Tuning an antibody against an excisionase-family protein

The target is an excisionase-family DNA binding domain-containing protein from Actinomycetota: MNRKRDLPTYLSLEEAAEIMSLSTRTIRRRISDGTIPAYQCGRRPIRIRLDDLEAALRRIPAARW

The starting antibody Fv, with heavy and light chains each numbered sequentially: VH: EVQLVQSGAEVKKPGSSVKVSCKASGYFFPLYTYHWVRQAPGQGLEWIGEIDLPKKTTKYNQKFKDRATLTVDKSTSTAYMELSSLRSEDTAVYYCARDLTTRHTLIFGVWGQGTLVTVSS VL: DIQMTQSPSSVSASVGDRVTITCKASQSIDDDLAWYQQKPGKSPKLLIYKVGNLASGVPSRFSDSGSGTDFTLTISSLQPEDFATYFCQQTWDVPATFGGGTKVEIK

Structure prediction before any mutation:
């Protein structure tokens, strides 16, 4: 049986904010200034990859967000 | 430096409980899955369970489901494993480990130093 | 649960020897296998994962092969720091399960 353990995890804006202990406003600012990528199709809610949050944190420690 | 640092050795009586801590440093704690594995003296490795922080799920080895409890404290970047109704065969070194990546691979990329729990009358 | 059967339980070898350790899964796990090294009094250290992927900092003398149920770890030229116990682990499904270990000792 094939398991899907190695698939990306996508987060809502609210989920990302909760994980980071930040406001959704702060997460939106980090999307706007290019710190983290986000994905959106038309008017659907923004999606953020967990991998991309980790990568941004390696470059910019959470304390500076 | 990426690290998991565990609480010190414990000596327990049969029937009691133990709670082992595992403090993370050098990375952002809430992005990962944490595992607990034990090793009886001179024996192999046995997986106890996991707690997936992003997905907020916990899974246990069926052998331990009624006695083990995995928790976290995000404010202190610490994972905990509690094992109740201890008996002599629970004497082992208990390890915490982090998944290699944020993708929940069941590959143990980072290990704590281990915590010896001795259960004796 | 997936059983992992590891052999031999120990091997006595000299520096420079080629050492081969085998691991068998009770069902197909594709290439979802990890190998760990453990020295006395220390925690395990990840060596190789998902057949063929060396962990960071692991020397190239370590390699593995296999797919499905039969897997092999090879140390091409044994070094003094390689005397340790080695474990395989299937990463296919919970509960994670490990082989019984192979102790590599100096001859």
């Amino acid at each position: 049986m094939n398991r899907k353990r190695d698939l990306p995890t996508y987060l809502s804006l609210e989920e990302a904010a909760e994980i980071m202990s930040l406001s959704t406003r702060t997460i939106r600012r980090r999307i706007s200034d290019g710190t983290i990528p986000a994905y959106q199709c038309g008017r659907r809610p923004i999606r953020i990859r967990l991998d991309d949050l980790e990568a941004a944190l390696r470059r910019i420690p959470a304390a500076r967000w | 430096e990426v690290q998991l640092v565990q609480s010190g050795a414990e000596v327990k009586k049969p029937g009691s409980s133990v709670k082992v801590s595992c403090k993370a440093s050098g990375y952002f704690f809430p992005l990962y899955t944490y595992h607990w594995v034990r090793q009886a003296p001179g024996q192999g490795l046995e997986w106890i369970g996991e707690i997936d922080l992003p997905k907020k799920t916990t899974k246990y080895n069926q052998k331990f489901k009624d006695r083990a409890t995995l928790t976290v404290d995000k404010s202190t970047s610490t994972a905990y494993m509690e094992l109740s109704s201890l008996r002599s065969e629970d004497t082992a070194v208990y390890y915490c480990a982090r998944d290699l990546t944020t993708r929940h691979t069941l590959i143990f990329g980072v290990w704590g130093q281990g915590t010896l729990v001795t259960v004796s009358s | 649960d997936i059983q992992m059967t590891q052999s031999p339980s120990s091997v006595s070898a000299s520096v420079g020897d080629r050492v081969t350790i085998t691991c068998k899964a009770s069902q197909s796990i594709d290439d979802d296998l990890a190998w760990y090294q453990q020295k006395p009094g220390k925690s395990p250290k990840l060596l190789i994962y998902k057949v063929g992927n060396l962990a960071s900092g692991v020397p190239s003398r370590f390699s593995d092969s296999g797919s499905g149920t039969d897997f092999t770890l090879t140390i091409s030229s044994l070094q003094p720091e390689d005397f340790a116990t080695y474990f395989c682990q299937q990463t296919w499904d919970v509960p994670a399960t490990f082989g019984g270990g192979t102790k590599v000792e100096i001859k």

Every structure and binding outcome here is predicted by computer, and none has been measured.

The first step is heavy L31I + R103K. The leucine, in CDR-H1, rests against target L50 and E54, while the arginine, in CDR-H3, forms a salt bridge with target D51 and a hydrogen bond to the D6 backbone. Predicted affinity is lower. The model cannot place this variant reliably. Lysine keeps the charge but may fail to reproduce arginine's spread of hydrogen bonds.

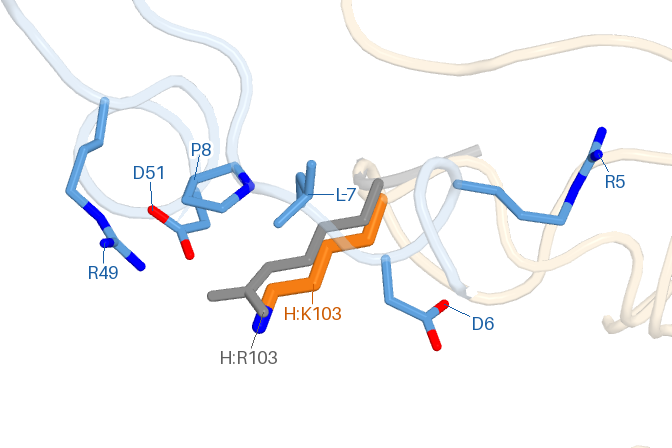
Heavy R103K near target D6, R49 and D51, with the old side chain gray, the new one orange and target residues blue. Each close-up shows one of several predicted models, with close polar atoms joined by dashes; some don't hold up in repeat predictions, and the text doesn't count them.

Next comes heavy T102V + R103L. The threonine touches target L50 and E54 and hydrogen bonds to D51, the arginine's partner. The variant is less likely to bind, by the model. No dependable pose emerges, but neither new side chain can hydrogen bond to an acid, which is a plausible cost.

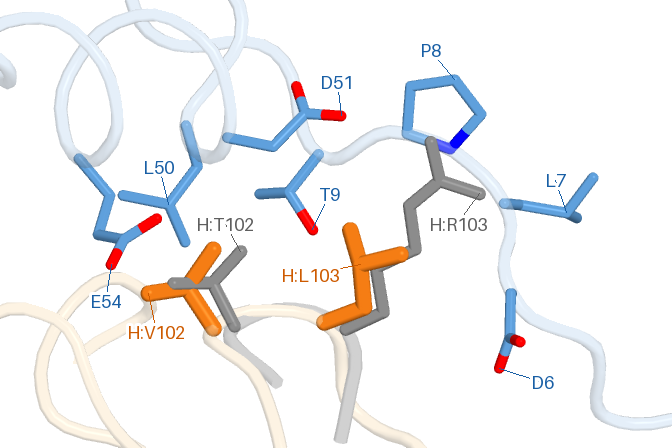
Heavy T102V + R103L beside target D6, L50, D51 and E54.

Heavy F28E + K55E replaces a CDR-H1 phenylalanine lying on target I19, M20 and L57, and a CDR-H2 lysine that grazes T9. Predicted affinity is much lower, and the pose is uncertain. Putting a charge on a hydrophobic patch is probably costly, though either glutamate could contribute.

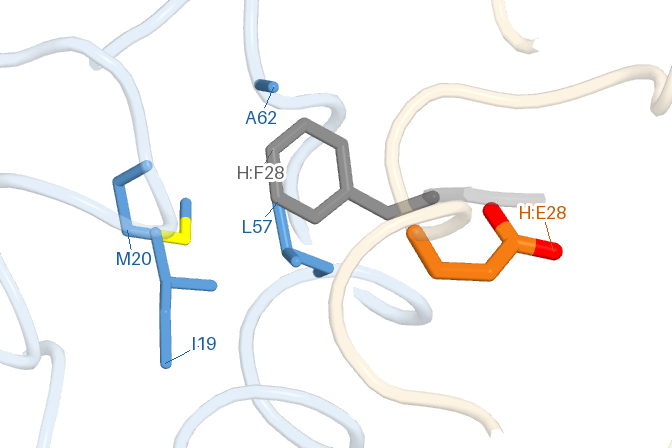
Heavy F28E, overlaid on the earlier pose, with target I19, M20, L57 and A62.

In light D32Q + W92M, the original aspartate pairs with target R3, and the tryptophan lies along M1 to R3, making backbone hydrogen bonds. Predicted affinity is about the same, so the starting design stays. Both new residues only brush the target's N-terminal stretch, suggesting that the original contacts there add little.

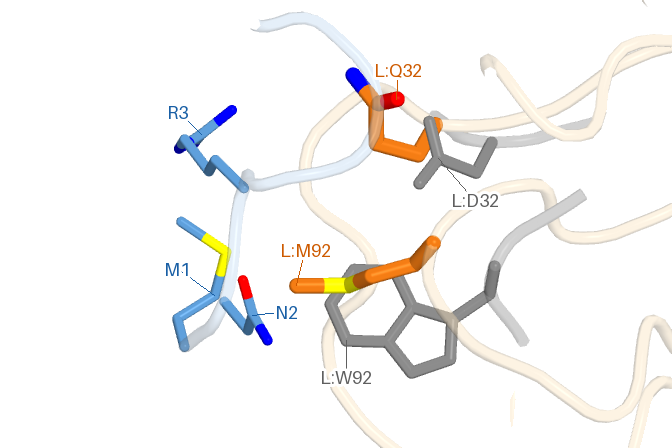
Light D32Q + W92M with target M1, N2 and R3.

Heavy D52F + light V94T alters a CDR-H2 aspartate with no stable target contact and a CDR-L3 valine that skims target R5. By the model, this design is far more likely to bind, and it becomes the running best. Heavy F52 settles against target T9 and L50, while heavy K55 gains a salt bridge to target E15 and a hydrogen bond to the Y10 backbone. Light T94 remains peripheral, so the ring's added packing is the likelier cause, although the replacements are not tested separately.

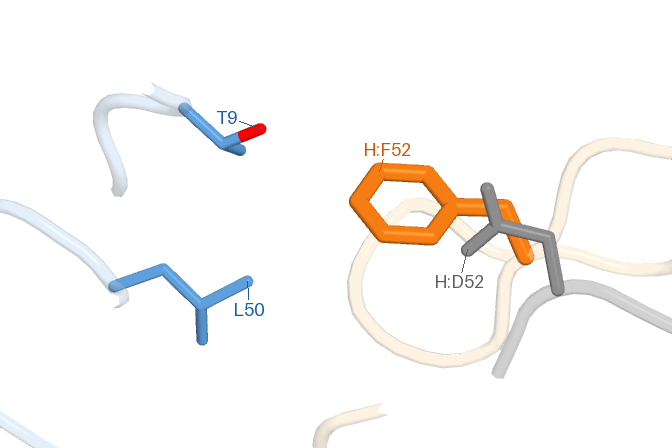
Heavy D52F with target T9 and L50.

Heavy T102V + R103L is now tried on this new background, where both original residues still make polar contacts with target D51. Predicted affinity is lower. The valine sits against target L50, D51 and E54, but the leucine hardly reaches R5 and D51. Nonpolar contact seems a poor substitute for hydrogen bonds and charge pairing on this acidic surface.

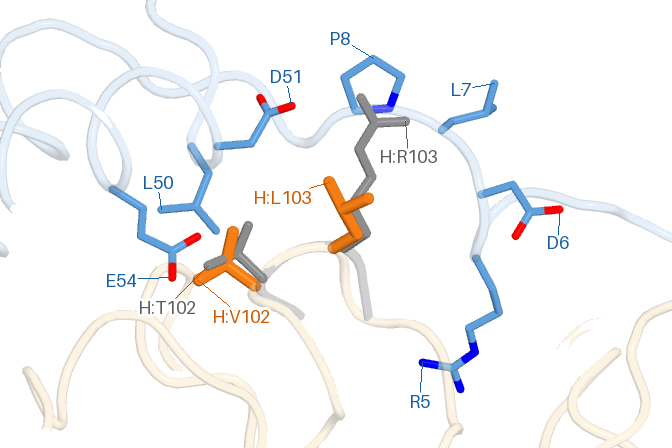
Heavy T102V + R103L among target R5, D6, L50, D51 and E54.

The next step, heavy F52M + T102A, exchanges the ring on target T9 and L50 and the threonine bonded to D51. The model finds binding much less likely. The alanine keeps contact with target L50, D51 and E54, but the methionine merely grazes R5, and heavy K56 loses its salt bridge to target E18. A flexible chain may not fill the space as the ring does.

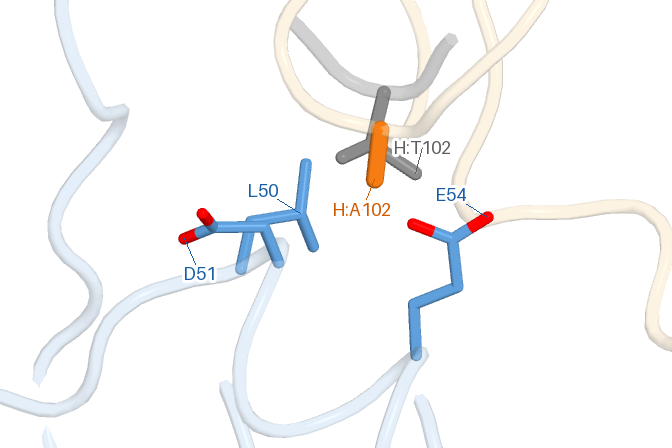
Heavy T102A with target L50, D51 and E54.

Heavy F28M + L31I changes the phenylalanine on target I19, M20 and L57 and the leucine against E54. Predicted affinity comes out lower. The methionine moves to target E54, L57 and R58, and the isoleucine meets L50, E54 and L57. Neighboring loop residues gain contacts too, but these apparently fail to make up for the ring's coverage of target I19 and M20.

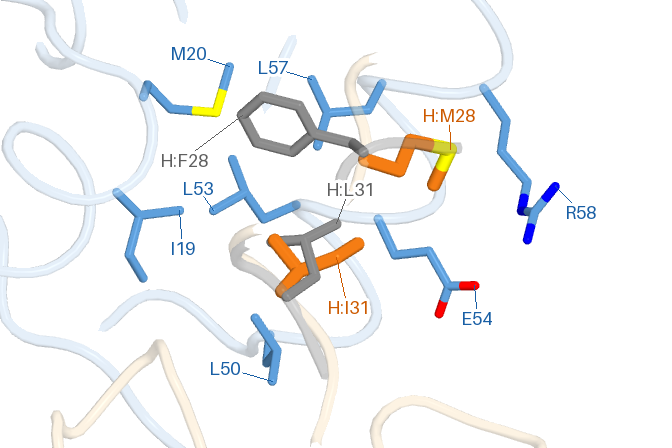
Heavy F28M + L31I with target I19, M20, L50, E54, L57 and R58.

Heavy F28Y + L106D varies the same phenylalanine along with a CDR-H3 leucine resting on target R5. Predicted affinity is essentially unchanged, and neither replacement is kept. The tyrosine preserves the hydrophobic contacts and hydrogen bonds to the target I19 backbone. The aspartate forms a salt bridge with target R5, while heavy H104 loses its backbone bond to that residue. A second aromatic thus appears acceptable at heavy position 28.

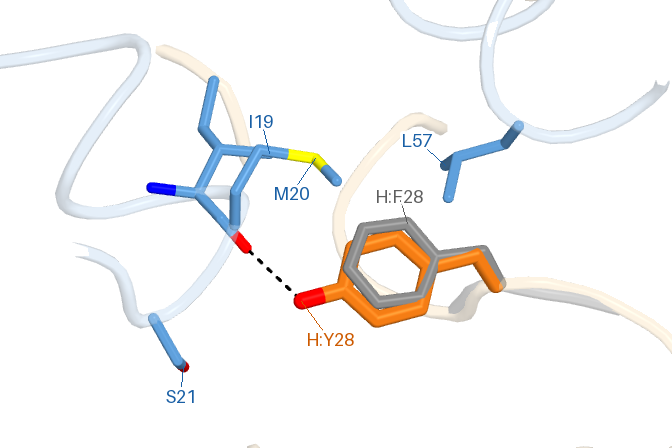
Heavy F28Y with target I19, M20, S21 and L57.

Heavy K55D + light T91V replaces the lysine that engages target E15 and the Y10 backbone, and a threonine in glancing contact with R5. Binding is far less likely, by the model. The aspartate holds no lasting contact, the valine stays marginal, and the bridge from heavy K56 to target E18 disappears. Repulsion from the target's two glutamates is a reasonable explanation.

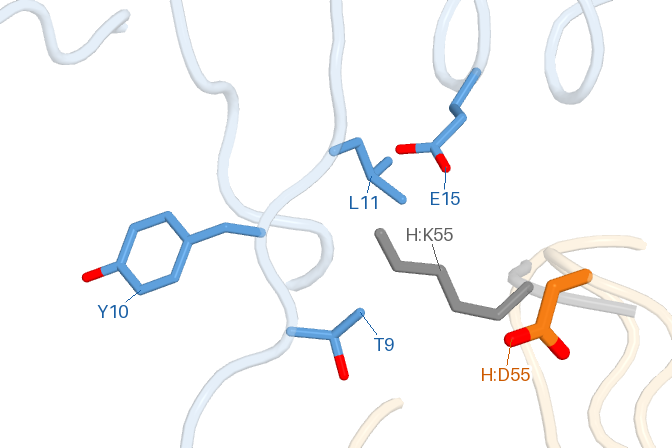
Heavy K55D with target T9, Y10, L11 and E15.

With heavy Y32N + light K50E, the residues replaced are a tyrosine hydrogen bonded to target E54 and a lysine near the similarly charged R3. Predicted affinity is far lower. There is no trustworthy pose to inspect. Asparagine may be too short to reach target E54, and any relief of repulsion at R3 is evidently not enough.

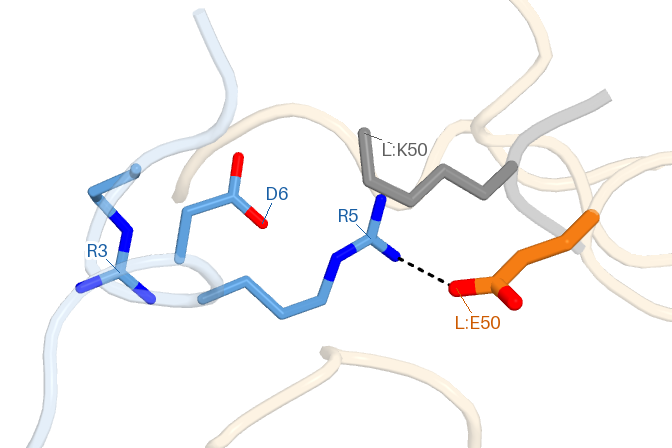
Light K50E near target R3, R5 and D6.

Heavy T101D + T105R changes two CDR-H3 threonines, the first without a steady partner and the second just brushing target R5 and D6. Predicted affinity is much higher, making this the running best. The new side chains do not explain it: the aspartate lies near the like charge of target E54, and the arginine scarcely meets T9. The effect may be indirect, since heavy F28, L31 and Y32 gain packing on target A62, L53 and E54, respectively. Heavy T102 now hydrogen bonds to target E54 instead of D51.

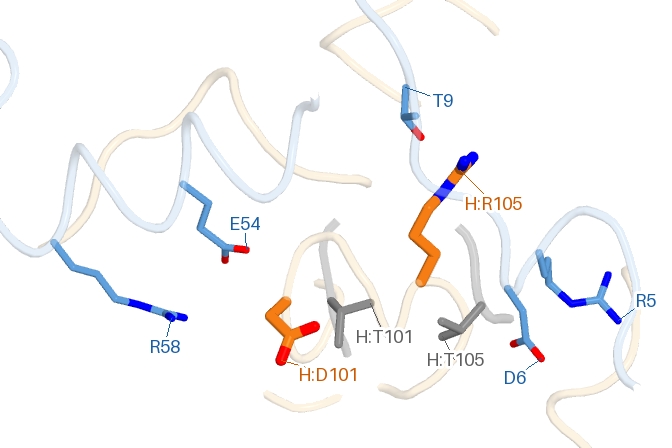
Heavy T101D + T105R with target R5, D6, T9, E54 and R58.

Heavy D101V + light W92Q swaps that aspartate near target E54 and the tryptophan, whose backbone now bonds to R5. The model rates binding about equally likely, and the running best stands. The valine lightly touches target E54 and R58, and the glutamine lies against R3. A negative charge at heavy position 101 therefore seems dispensable.

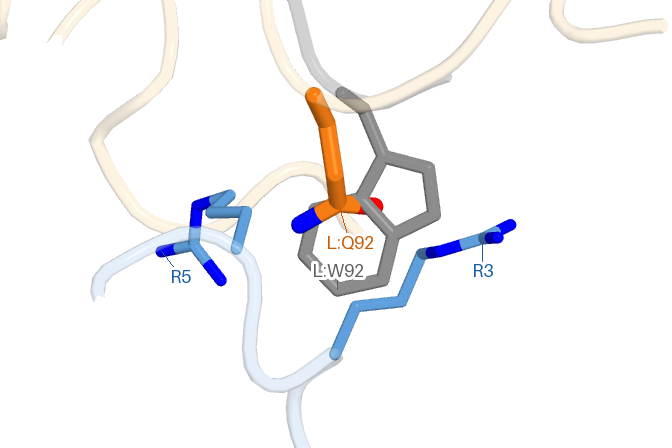
Light W92Q with target R3 and R5.

Heavy F52M + R103Y replaces the ring on target T9 and L50 and the arginine engaging D6, P8 and D51. The result is a much lower predicted affinity. The tyrosine packs against the arginine's partners without the salt bridge or hydrogen bond, and the methionine finds no stable contact. Heavy K55 also loses its bond to target Y10. Both replacements may contribute.

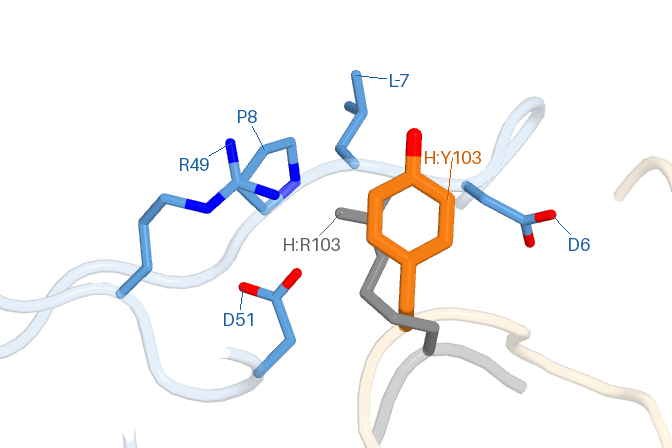
Heavy R103Y with target D6, P8, R49 and D51.

In heavy D101A + T102Q, the aspartate starts near target E54, and the threonine touches L50 and hydrogen bonds to E54. This variant is much less likely to bind, by the model. The alanine only skims target E54, the glutamine retains just L50, and heavy R103 comes off target P8. Glutamine is polar, but perhaps too long to bond where threonine does.

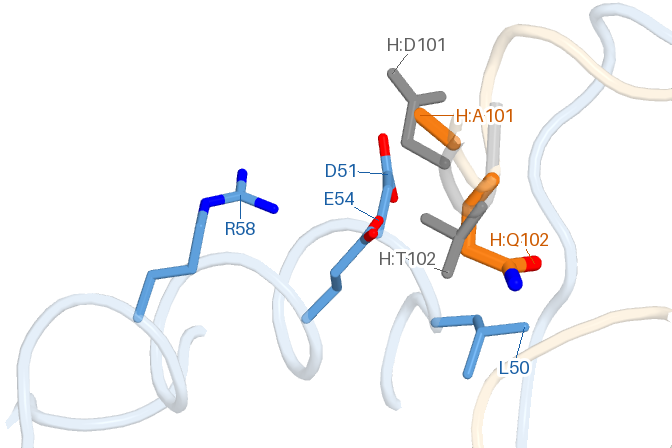
Heavy D101A + T102Q with target L50, D51, E54 and R58.

Heavy Y32I + light D30T alters the tyrosine that lies against and bonds to target E54, and an aspartate at the fringe of M1 and R3. Predicted affinity is far lower. Neither new residue keeps a contact, the pose shifts, and heavy F28 leaves target I19, M20 and A62. The tyrosine may help hold CDR-H1 in position.

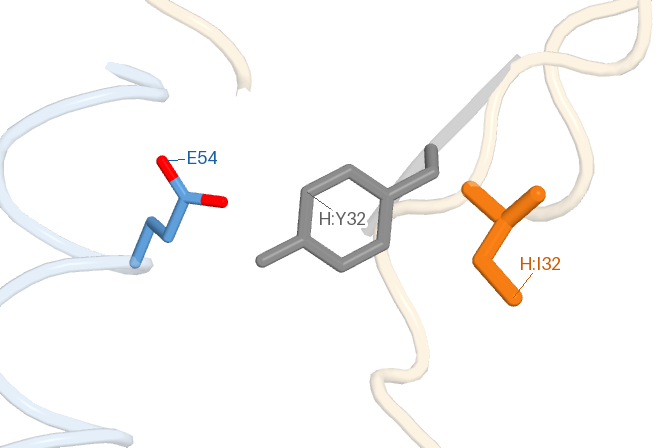
Heavy Y32I with target E54.

Heavy P54V + T102V changes a CDR-H2 proline on target L50 and the threonine bonded to E54. By the model, binding is less likely. Heavy V54 reaches target L11, I19 and L50, and heavy V102 touches target L50, D51 and E54 without hydrogen bonding. The broader packing seems not to repay the loss of threonine's hydroxyl, proline's rigidity, or both.

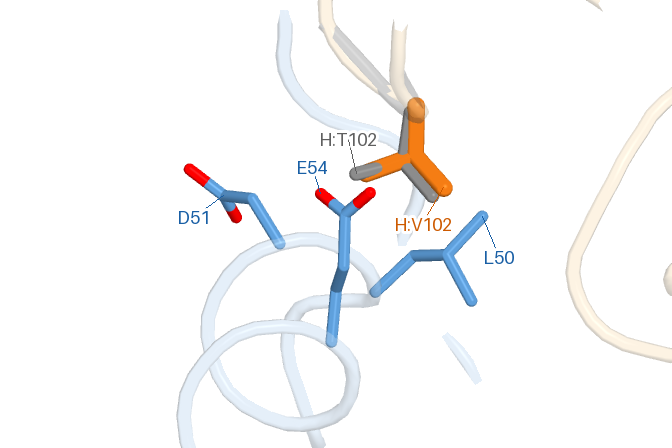
Heavy T102V with target L50, D51 and E54.

Heavy L31I + F52I replaces the leucine on target L53, E54 and L57 and the phenylalanine on T9 and L50. Predicted affinity is much lower. In a shifted pose, heavy I31 meets target L50 and E54, heavy I52 has no steady partner, and heavy K55 loses its bond to target Y10. As with methionine, an aliphatic chain at heavy position 52 appears unable to stand in for the ring.

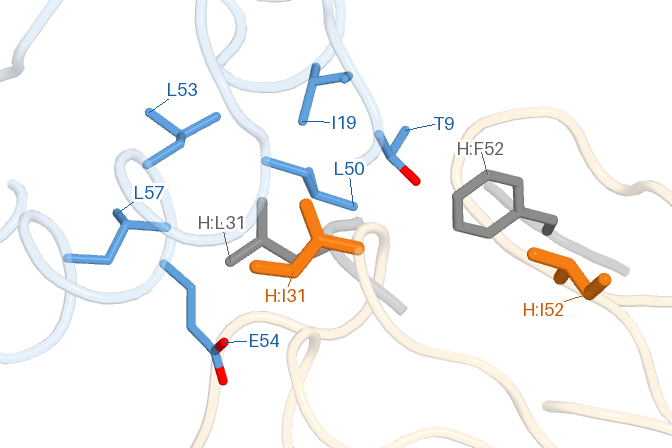
Heavy L31I + F52I with target T9, L50, L53, E54 and L57.

The best design overall carries heavy D52F + T101D + T105R and light V94T, and has a confidently modelled interface and far higher predicted affinity than the start: VH: EVQLVQSGAEVKKPGSSVKVSCKASGYFFPLYTYHWVRQAPGQGLEWIGEIFLPKKTTKYNQKFKDRATLTVDKSTSTAYMELSSLRSEDTAVYYCARDLDTRHRLIFGVWGQGTLVTVSS VL: DIQMTQSPSSVSASVGDRVTITCKASQSIDDDLAWYQQKPGKSPKLLIYKVGNLASGVPSRFSDSGSGTDFTLTISSLQPEDFATYFCQQTWDTPATFGGGTKVEIK

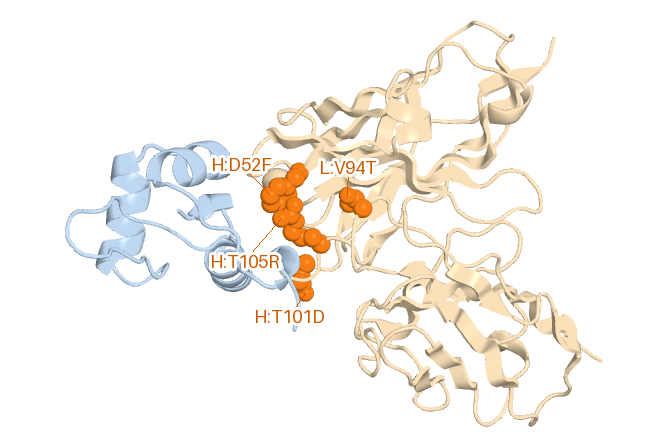
The final complex, with the target pale blue, the binder pale orange and side chains that differ from the start as orange spheres.

Against this target, the predictions favor an interface carried by the heavy chain, though paired replacements make each single-position preference an inference. They favor an aromatic ring at heavy 28, over target I19, M20 and L57, and phenylalanine at heavy 52, against target T9 and L50, with heavy L31 and P54 adding packing. Around these, the target's acids are best met by polar or positive partners: heavy Y32 and T102 for target E54, heavy R103 for target D51, and heavy K55 and K56 for target E15 and E18. Heavy D101 + R105 is favored as a pair, for reasons the contacts leave open.

The predictions disfavor giving up the rings at heavy 28, 32 or 52, placing acids at heavy 28 or 55, and trading the polar bonds of heavy T102 and R103 for packing alone. Light positions 32 and 92, by the target's N-terminus, appear more tolerant of change.